User: How does this nanobody sit on its target, the bacterial transcriptional repressor SdpR?

Target: MDVIGALAEPARRRIAEVLLTGDASVGDLVDALRMSQPAVSKHLRVLRDAGVVTVRAHAQQRIYHLEAGPFRQLDAWLTPYRRLWSRHRDALGEHLLEEEP

Starting nanobody: EVQLVESGGGVVQPGGSLRLSCAASGFKLRFLNLYWYRQAAGIERELIASITFLGTTKYVDSVKGRFTISRDNSENTMYLQMNSLRAEDTGLYYCAAMNPFVPPGSSGGDYEYWGQGTLVTVSS

Here is the predicted structure of the unmutated complex.
């Protein structure tokens, strides 16, 4: 399973967004996403099998961590497609380079 | 018990500064979008600043450059630093927290939390 397939499901994208704020337990994800624990665990298994998350044991909890590697691979996959808007952006580049917060 | 509590309001002279705090108890702010509203006498409550759970901030034009919203998830608290205060900043300041993962317009206490407000008076 590659990163694109793992993130095709909206629930798995929301899990990734939560993990951008830092590592999280299954309980944290259940609370944040208002999803059942079995559903969260199923999605985490898909993400883990794709290498998008790793898990560690801490005390009596499983703590999930978002891995950067699959996202670097996704970014690299996008590189040849950037020409679709880079030609347009290059023509208007200085006007479209406003700072974003 | 679940609540948001504002503090830090008071009386200040024009040009002065105040720092408001909004502390949550009974739930975590970490996954919520956070907001500051203000209400002047006789005027509807106005959103003035927001910060998403990912840290993205937005401000209305009247406070940009003077107010700074921030969050400290480890302290379960949000802040509003108010500088260069003006008479028109006088009002009741409310904090709010809203779950970005539930449908907009849903009713119920589990996705939307409000404080009771803290008064800011800028005496001219």
């Amino acid at each position: 399973m590659d990163v694109i397939g793992a993130l095709a499901e909206p629930a798995r994208r929301r899990i990734a967004e939560v993990l951008l704020t830092g590592d999280a337990s299954v309980g944290d994800l259940v609370d944040a996403l208002r999803m059942s624990q079995p559903a969260v665990s199923k999605h985490l298994r898909v993400l883990r099998d794709a290498g998008v998350v790793t898990v560690r044991a801490h005390a009596q909890q499983r703590i999930y961590h978002l891995e950067a590697g699959p996202f670097r691979q996704l970014d690299a996959w996008l590189t040849p497609y950037r020409r679709l808007w880079s030609r347009h952006r290059d023509a208007l580049g200085e006007h479209l380079l406003e700072e974003e917060p | 018990e679940v609540q948001l509590v504002e503090s830090g309001g008071g009386v200040v002279q024009p040009g002065g500064s105040l720092r408001l705090s909004c502390a949550a108890s009974g739930f975590k702010l970490r996954f919520l979008n956070l907001y500051w509203y203000r209400q002047a006498a006789g005027i509807e409550r106005e959103l003035i600043a927001s910060i998403t759970f990912l840290g993205t901030t937005k401000y209305v034009d009247s406070v940009k450059g003077r107010f700074t919203i921030s969050r400290d998830n480890s302290e379960n608290t949000m802040y509003l630093q108010m500088n260069s205060l003006r008479a028109e900043d006088t009002g009741l300041y409310y904090c709010a927290a809203m779950n970005p993962f539930v449908p907009p317009g849903s009713s119920g206490g589990d996705y939307e939390y409000w404080g009771q407000g803290t008064l800011v008076t800028v005496s001219s």

Model: The structures and binding outcomes here are computed estimates, with nothing measured. Numbering is sequential along each chain, not an antibody scheme.

In CDR1, Arg30 hydrogen-bonds to target Thr21 and the backbone of loop residues Gly22 and Asp23, while Phe31 rests against the target's helical Val18, Asp28 and Ala32. In CDR2, Phe53 meets target Glu17 and Thr21, and Leu54 meets target Leu20. In CDR3, Asn99 hydrogen-bonds to the target's Ala32 backbone, Phe101 covers target Arg14, Val18 and Leu33, and Val102 and Asp110 contact target Arg34.

Each mutant is built from and compared with the incumbent, the best design so far.

User: Binder Tyr111 only grazes target Arg34. What does p.Tyr111Arg do?

Model: It is predicted to be tolerated, without benefit, so the incumbent stays. Arg111 finds no lasting partner, though binder Tyr113 gains a hydrogen bond to target Arg34. Tyr111 probably contributes little.

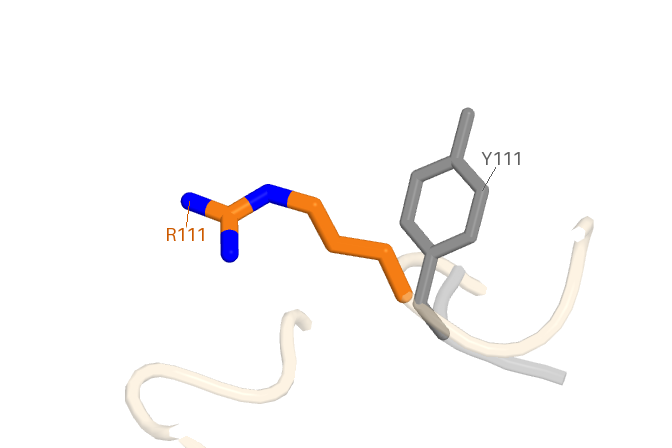
The p.Tyr111Arg site, with the old side chain gray and the new orange; target residues, blue in close-ups, are too distant to appear here. Each close-up shows one of several predicted models, with close polar atoms joined by dashes; the text goes by what most predictions agree on, which may be fewer bonds.

User: What about p.Phe101Met, replacing the ring against target Arg14, Val18 and Leu33?

Model: This mutant is a poorer predicted binder and cannot be placed reliably. Flexible methionine may cover that patch less well than a flat ring.

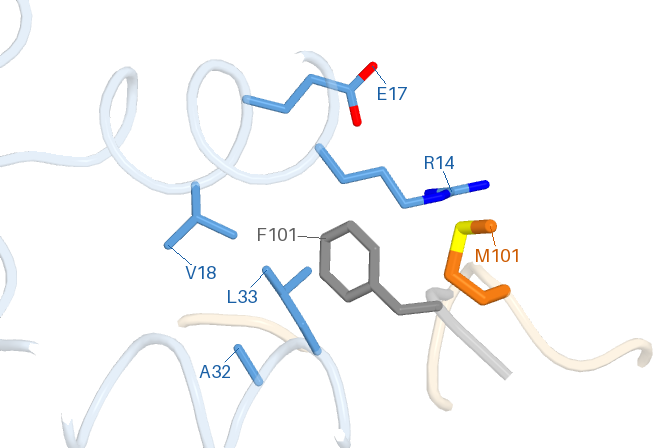
Overlay of p.Phe101Met on the incumbent's pose, near target Arg14, Val18 and Leu33.

User: And p.Lys28Arg/p.Pro100Gln, where neither binder residue steadily touches the target?

Model: The pair is predicted to be damaging, leaving the pose uncertain. Direct contacts do not explain this, though proline may help shape CDR3.

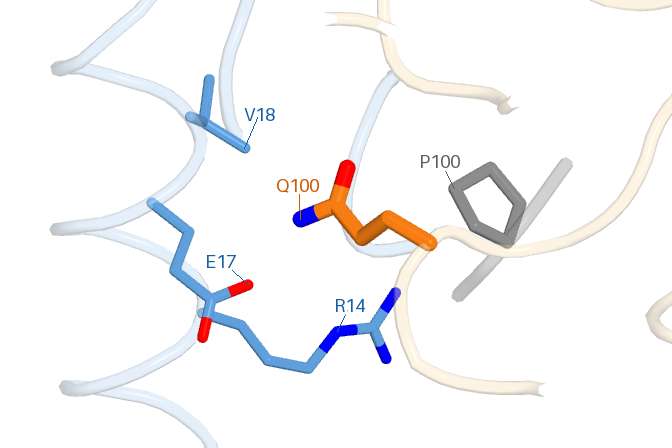
The p.Pro100Gln site with target Arg14, Glu17 and Val18.

User: Binder Asn99 bonds to the target's Ala32 backbone. How does p.Asn99Tyr fare?

Model: It gives a better predicted binder, which becomes the incumbent. Tyr99 hydrogen-bonds to target Asp31 and lies against both it and Arg34. Target Val18 now touches binder Phe53 instead of Phe101. A broad ring with a polar tip plausibly suits this patch of mixed charge.

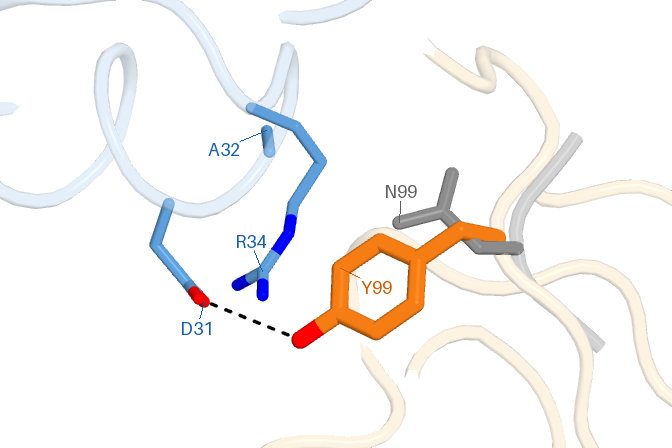
The p.Asn99Tyr site with target Asp31, Ala32 and Arg34.

User: What of p.Arg30Ser/p.Tyr99Leu/p.Pro103Val/p.Tyr111Lys? Arg30 bonds to target Thr21 through Asp23, Tyr99 to target Asp31, and Tyr99, Pro103 and Tyr111 touch target Arg34.

Model: The result is a far poorer predicted binder, with no dependable pose. Lost hydrogen bonds may matter, but no single substitution can be blamed.

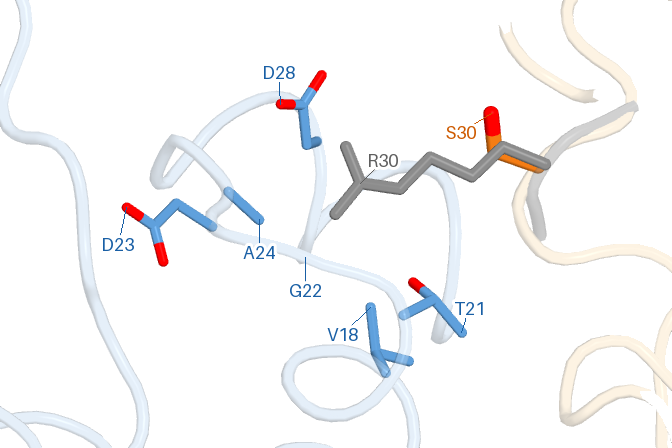
Overlay of p.Arg30Ser on the incumbent's pose, near target Thr21, Gly22 and Asp23.

User: And p.Tyr99Asp alone, replacing the ring against target Asp31 and Arg34?

Model: It is predicted to be severely damaging, and no clear pose emerges. Aspartate probably sacrifices packing while bringing negative charge near target Asp31.

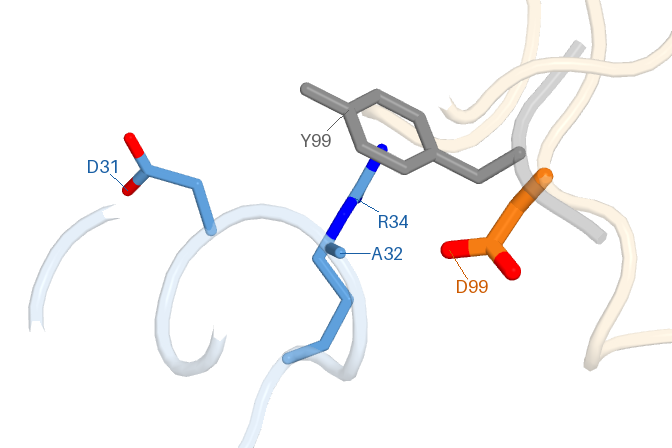
The p.Tyr99Asp site with target Asp31, Ala32 and Arg34.

User: Binder Thr57 and Val102 currently lack steady target contacts. What does p.Thr57Ile/p.Val102Pro do?

Model: The pair is predicted to be neutral and is not kept. Neither new residue engages the target. Binder Tyr99 trades its bond to target Asp31 for bonds to the Ala32 and Leu33 backbone, and binder Tyr111 leaves target Arg34. These shifts may balance out.

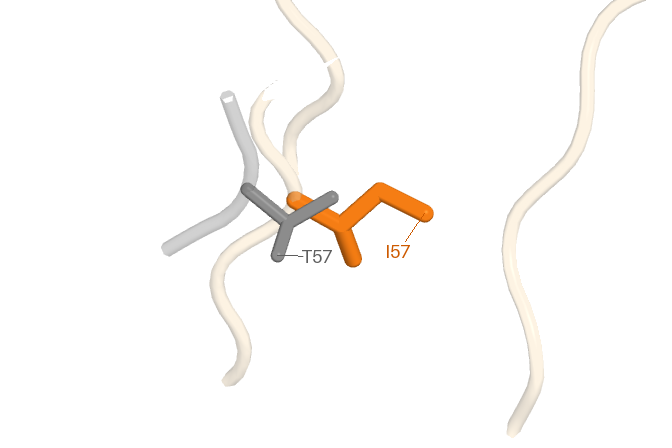
The p.Thr57Ile site, with no target residue near enough to draw.

User: Binder Phe53 lies against target Glu17, Val18 and Thr21. What happens with p.Phe53Tyr?

Model: One added hydroxyl makes a much poorer predicted binder, without a reliable pose. The site may lack room for that group, or bury it without a partner.

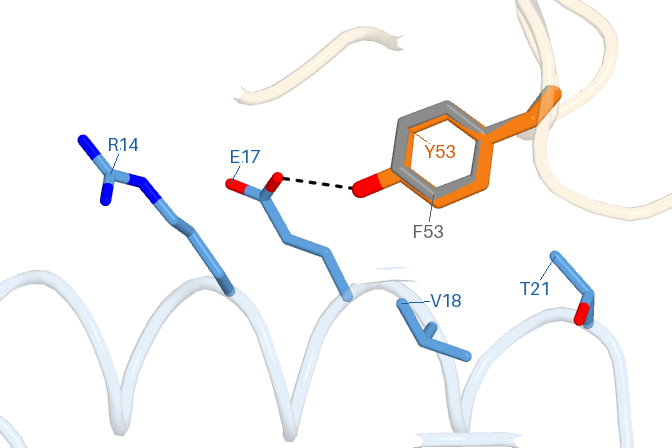
The p.Phe53Tyr site with target Glu17, Val18 and Thr21.

User: How about p.Leu29Ile/p.Phe31Ile/p.Tyr99Asn/p.Tyr111Lys? Leu29 has no steady contact, Phe31 meets target Val18, Asp28 and Ala32, Tyr99 bonds to target Asp31, and both tyrosines touch target Arg34.

Model: Together they are predicted to be very damaging, and the placement is unresolved. Reverting to Asn99 probably contributes, and losing the Phe31 ring may too.

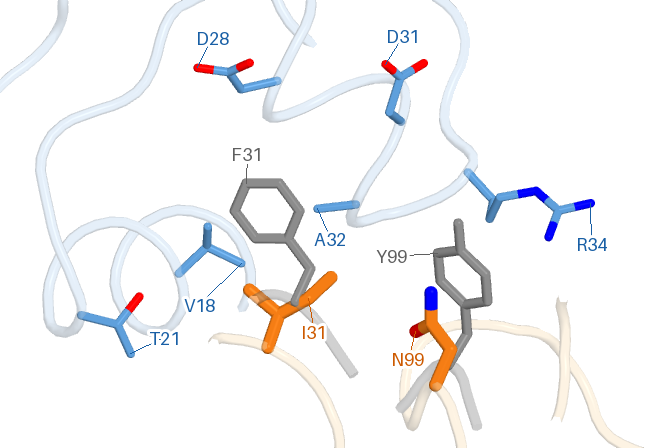
The p.Phe31Ile/p.Tyr99Asn sites with target Val18, Asp31, Ala32 and Arg34.

User: And p.Arg30Leu/p.Phe101Met? Arg30 bonds to target Thr21 through Asp23, and Phe101 touches target Arg14 and Leu33.

Model: This is a far poorer predicted binder, with no trustworthy pose. Leucine cannot make arginine's side-chain hydrogen bonds, which likely compounds the cost of Met101.

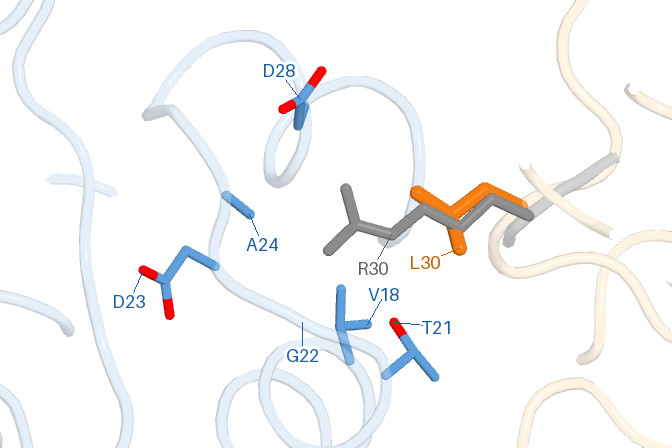
Overlay of p.Arg30Leu on the incumbent's pose, near target Thr21, Gly22 and Asp23.

User: Binder Phe27 and Pro104 have no steady target contacts. What does p.Phe27Lys/p.Pro104Ser do?

Model: The pair is predicted to be advantageous, and both join Tyr99 in the incumbent. Lys27 forms a salt bridge with target Asp31, while Ser104 has no lasting partner. The charge pairing is a plausible reason, but neither substitution is tested alone.

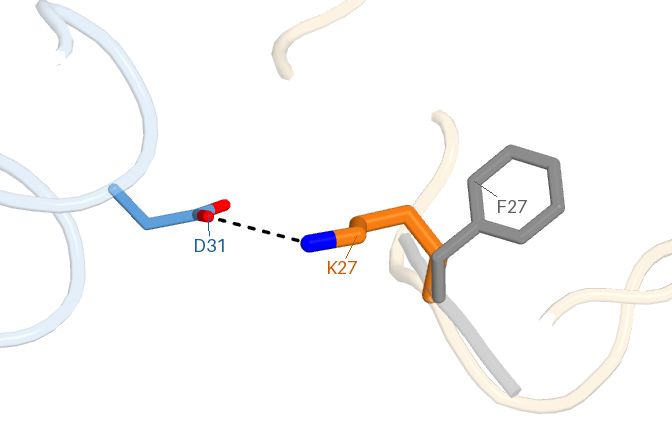
The p.Phe27Lys site with target Asp31.

User: Binder Leu54 now touches target Glu17. How does p.Leu54Phe fare?

Model: It yields a much poorer predicted binder, although Phe54 reaches target Glu17, Leu20 and Thr21. The contacts do not explain the loss; touching more need not mean fitting better.

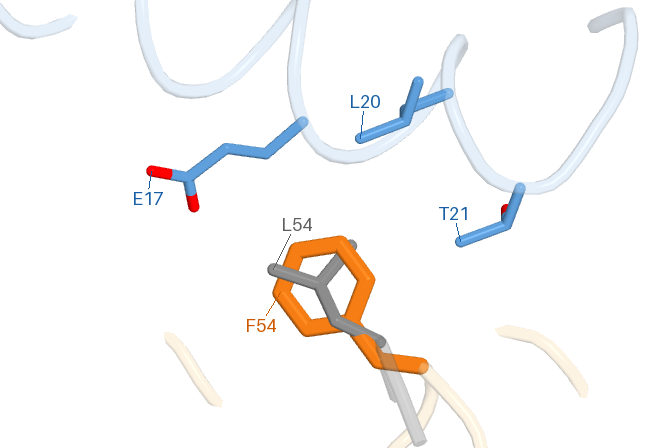
The p.Leu54Phe site with target Glu17, Leu20 and Thr21.

User: What about p.Arg30Phe/p.Phe31Val/p.Tyr99His/p.Asp110Phe? On the target, Arg30 holds Thr21 through Asp23, Phe31 and Tyr99 share Ala32, and Asp110's backbone bonds to Arg34.

Model: The set is predicted to be highly damaging, with no settled pose. It probably disrupts hydrogen bonding and packing together, though the effects cannot be separated.

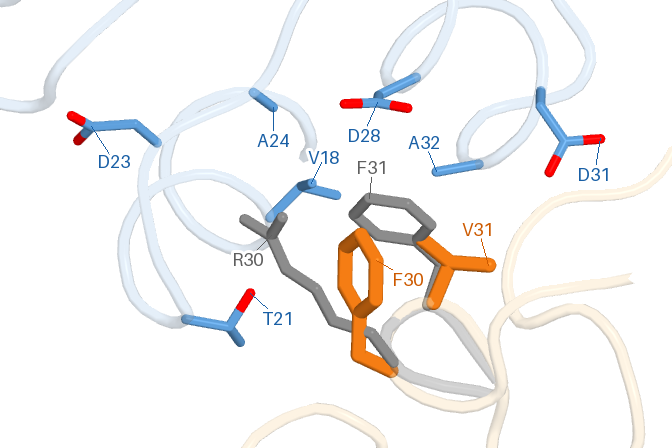
Overlay of p.Arg30Phe/p.Phe31Val on the incumbent's pose, near target Val18, Thr21 and Asp28.

User: Binder Tyr99 contacts target Asp31, Ala32 and Arg34. What does p.Tyr99Arg do?

Model: It makes a far poorer predicted binder. Arg99 forms a salt bridge with target Asp31 but sits close to target Arg34, which loses its bond to binder Asp110. Repulsion between the arginines may outweigh the bridge. As with aspartate, a charge here faces a like-charged neighbor.

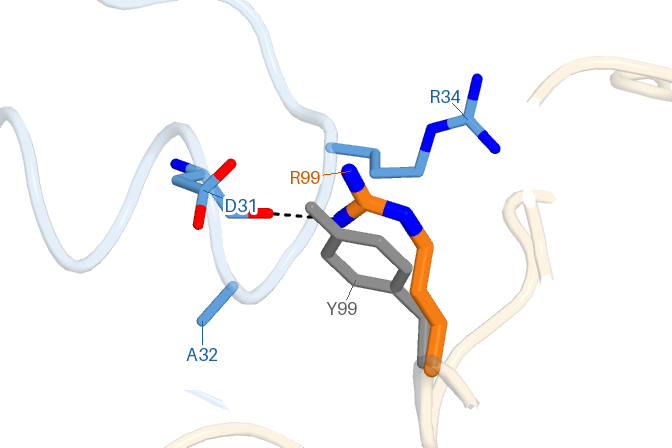
The p.Tyr99Arg site with target Asp31, Ala32 and Arg34.

User: And p.Val102Pro alone, where the valine has no steady contact?

Model: It is predicted to be tolerated, leaving the incumbent unchanged. Pro102 touches target Arg14 while binder Tyr99 loses its bond to target Asp31, perhaps an even trade.

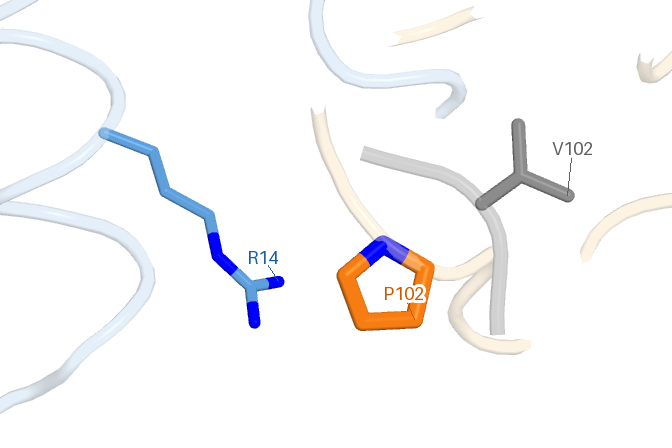
The p.Val102Pro site with target Arg14.

User: What of p.Phe31Asn/p.Phe53Tyr, changing two rings that share target Val18?

Model: This mutant is a much poorer predicted binder and has no convincing placement. Tyr53 alone already causes a large loss, so the role of Asn31 is unclear.

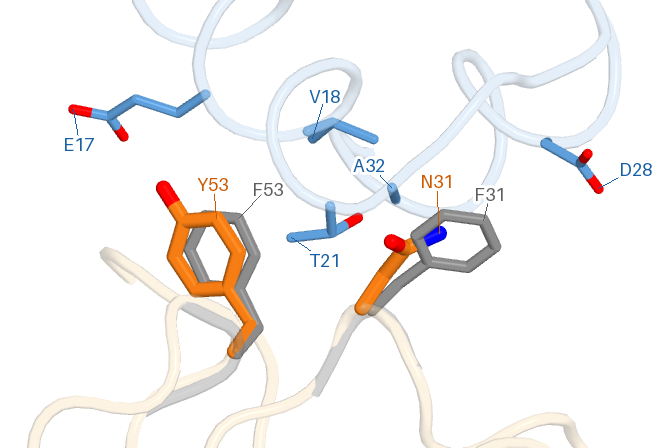
Overlay of p.Phe31Asn/p.Phe53Tyr on the incumbent's pose, near target Glu17, Val18 and Ala32.

User: And p.Phe31Ile/p.Phe53His, at those same rings beside target Val18?

Model: The pair is predicted to be severely damaging. Ile31 touches target Asp31 and Ala32, and His53 hydrogen-bonds to target Glu17, but neither reaches target Val18. Lost nonpolar packing may outweigh the new contacts, including those gained by binder Arg30 and Pro103.

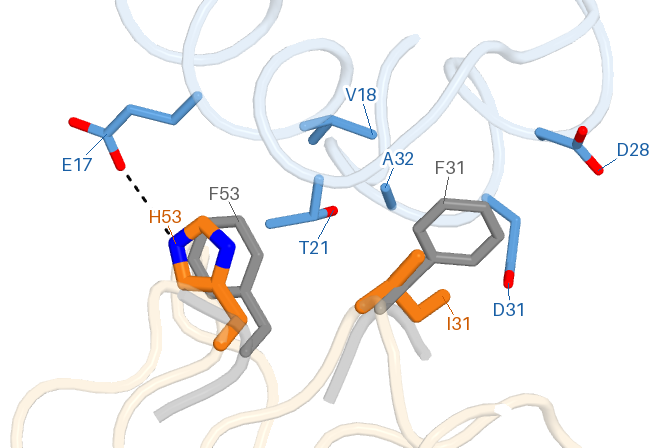
The p.Phe31Ile/p.Phe53His sites with target Glu17, Val18, Asp31 and Ala32.

User: How about p.Val102Pro/p.Pro103Glu/p.Asp110Asn/p.Glu112Lys? Only Asp110 has a steady contact, from its backbone to target Arg34.

Model: This is a better predicted binder and becomes the incumbent. Target Arg34 now has a salt bridge with binder Glu103 and hydrogen bonds with Asn110 and the Phe101 backbone. Pro102 touches target Arg14, Lys112 has no steady partner, and Tyr99 loses its bond to target Asp31. Surrounding the target arginine with acceptors may explain the gain, but credit belongs to the set.

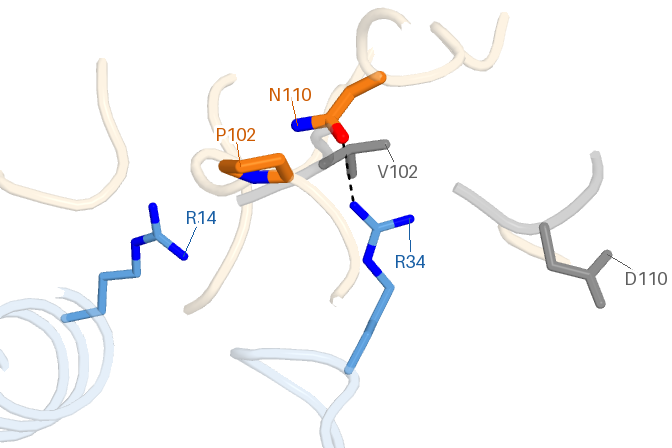
The p.Val102Pro/p.Asp110Asn sites with target Arg14 and Arg34.

User: And p.Lys27Phe/p.Phe31Leu/p.Tyr99Asn/p.Glu103Asp? Lys27 now just brushes target Asp31, Phe31 meets target Val18, Asp28 and Ala32, and Tyr99 and Glu103 engage target Arg34.

Model: The combination is predicted to be damaging. The pose shifts, and among the new residues only Leu31 holds a contact, with target Val18. Binder Pro100 and Phe101 gain packing, but salt bridges to target Asp28 and Arg34 disappear, which may contribute to the loss.

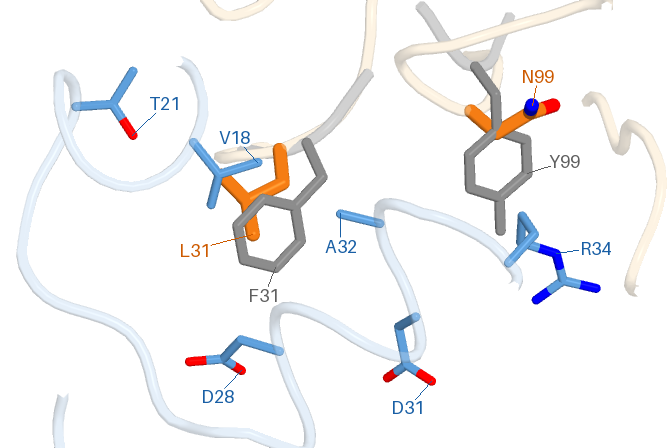
The p.Phe31Leu/p.Tyr99Asn sites with target Val18, Asp28, Asp31 and Arg34.

User: Which design is best overall, and what does this target want?

Model: The best carries p.Phe27Lys/p.Asn99Tyr/p.Val102Pro/p.Pro103Glu/p.Pro104Ser/p.Asp110Asn/p.Glu112Lys. It is a far better predicted binder than the start, with a confidently modelled interface.

Final nanobody: EVQLVESGGGVVQPGGSLRLSCAASGKKLRFLNLYWYRQAAGIERELIASITFLGTTKYVDSVKGRFTISRDNSENTMYLQMNSLRAEDTGLYYCAAMYPFPESGSSGGNYKYWGQGTLVTVSS

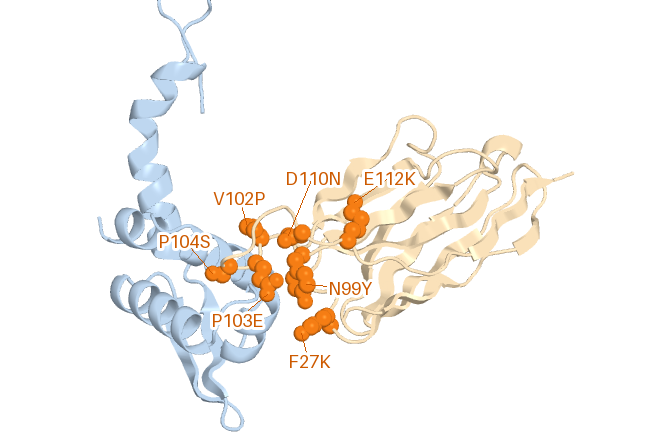
The whole final complex, target pale blue and binder pale orange, with side chains that differ from the start as orange spheres.

The predictions favor an aromatic center with polar edges. Binder Phe31 and Phe53 cover target Val18, with Phe101 against target Arg14 and Glu17, and Leu54 alongside. At one edge, binder Arg30 hydrogen-bonds to target Thr21 and the following loop, and binder Lys28 pairs with target Asp28. At the other, target Arg34 is met by the binder's neutral Tyr99 ring, acidic Glu103 and polar Asn110, the latter two supported only as part of a group.

On the binder, the predictions disfavor either charge at 99, tyrosine at 53, phenylalanine at 54 and methionine at 101. They also favor keeping Arg30 and Phe31, although those are only ever replaced alongside other substitutions.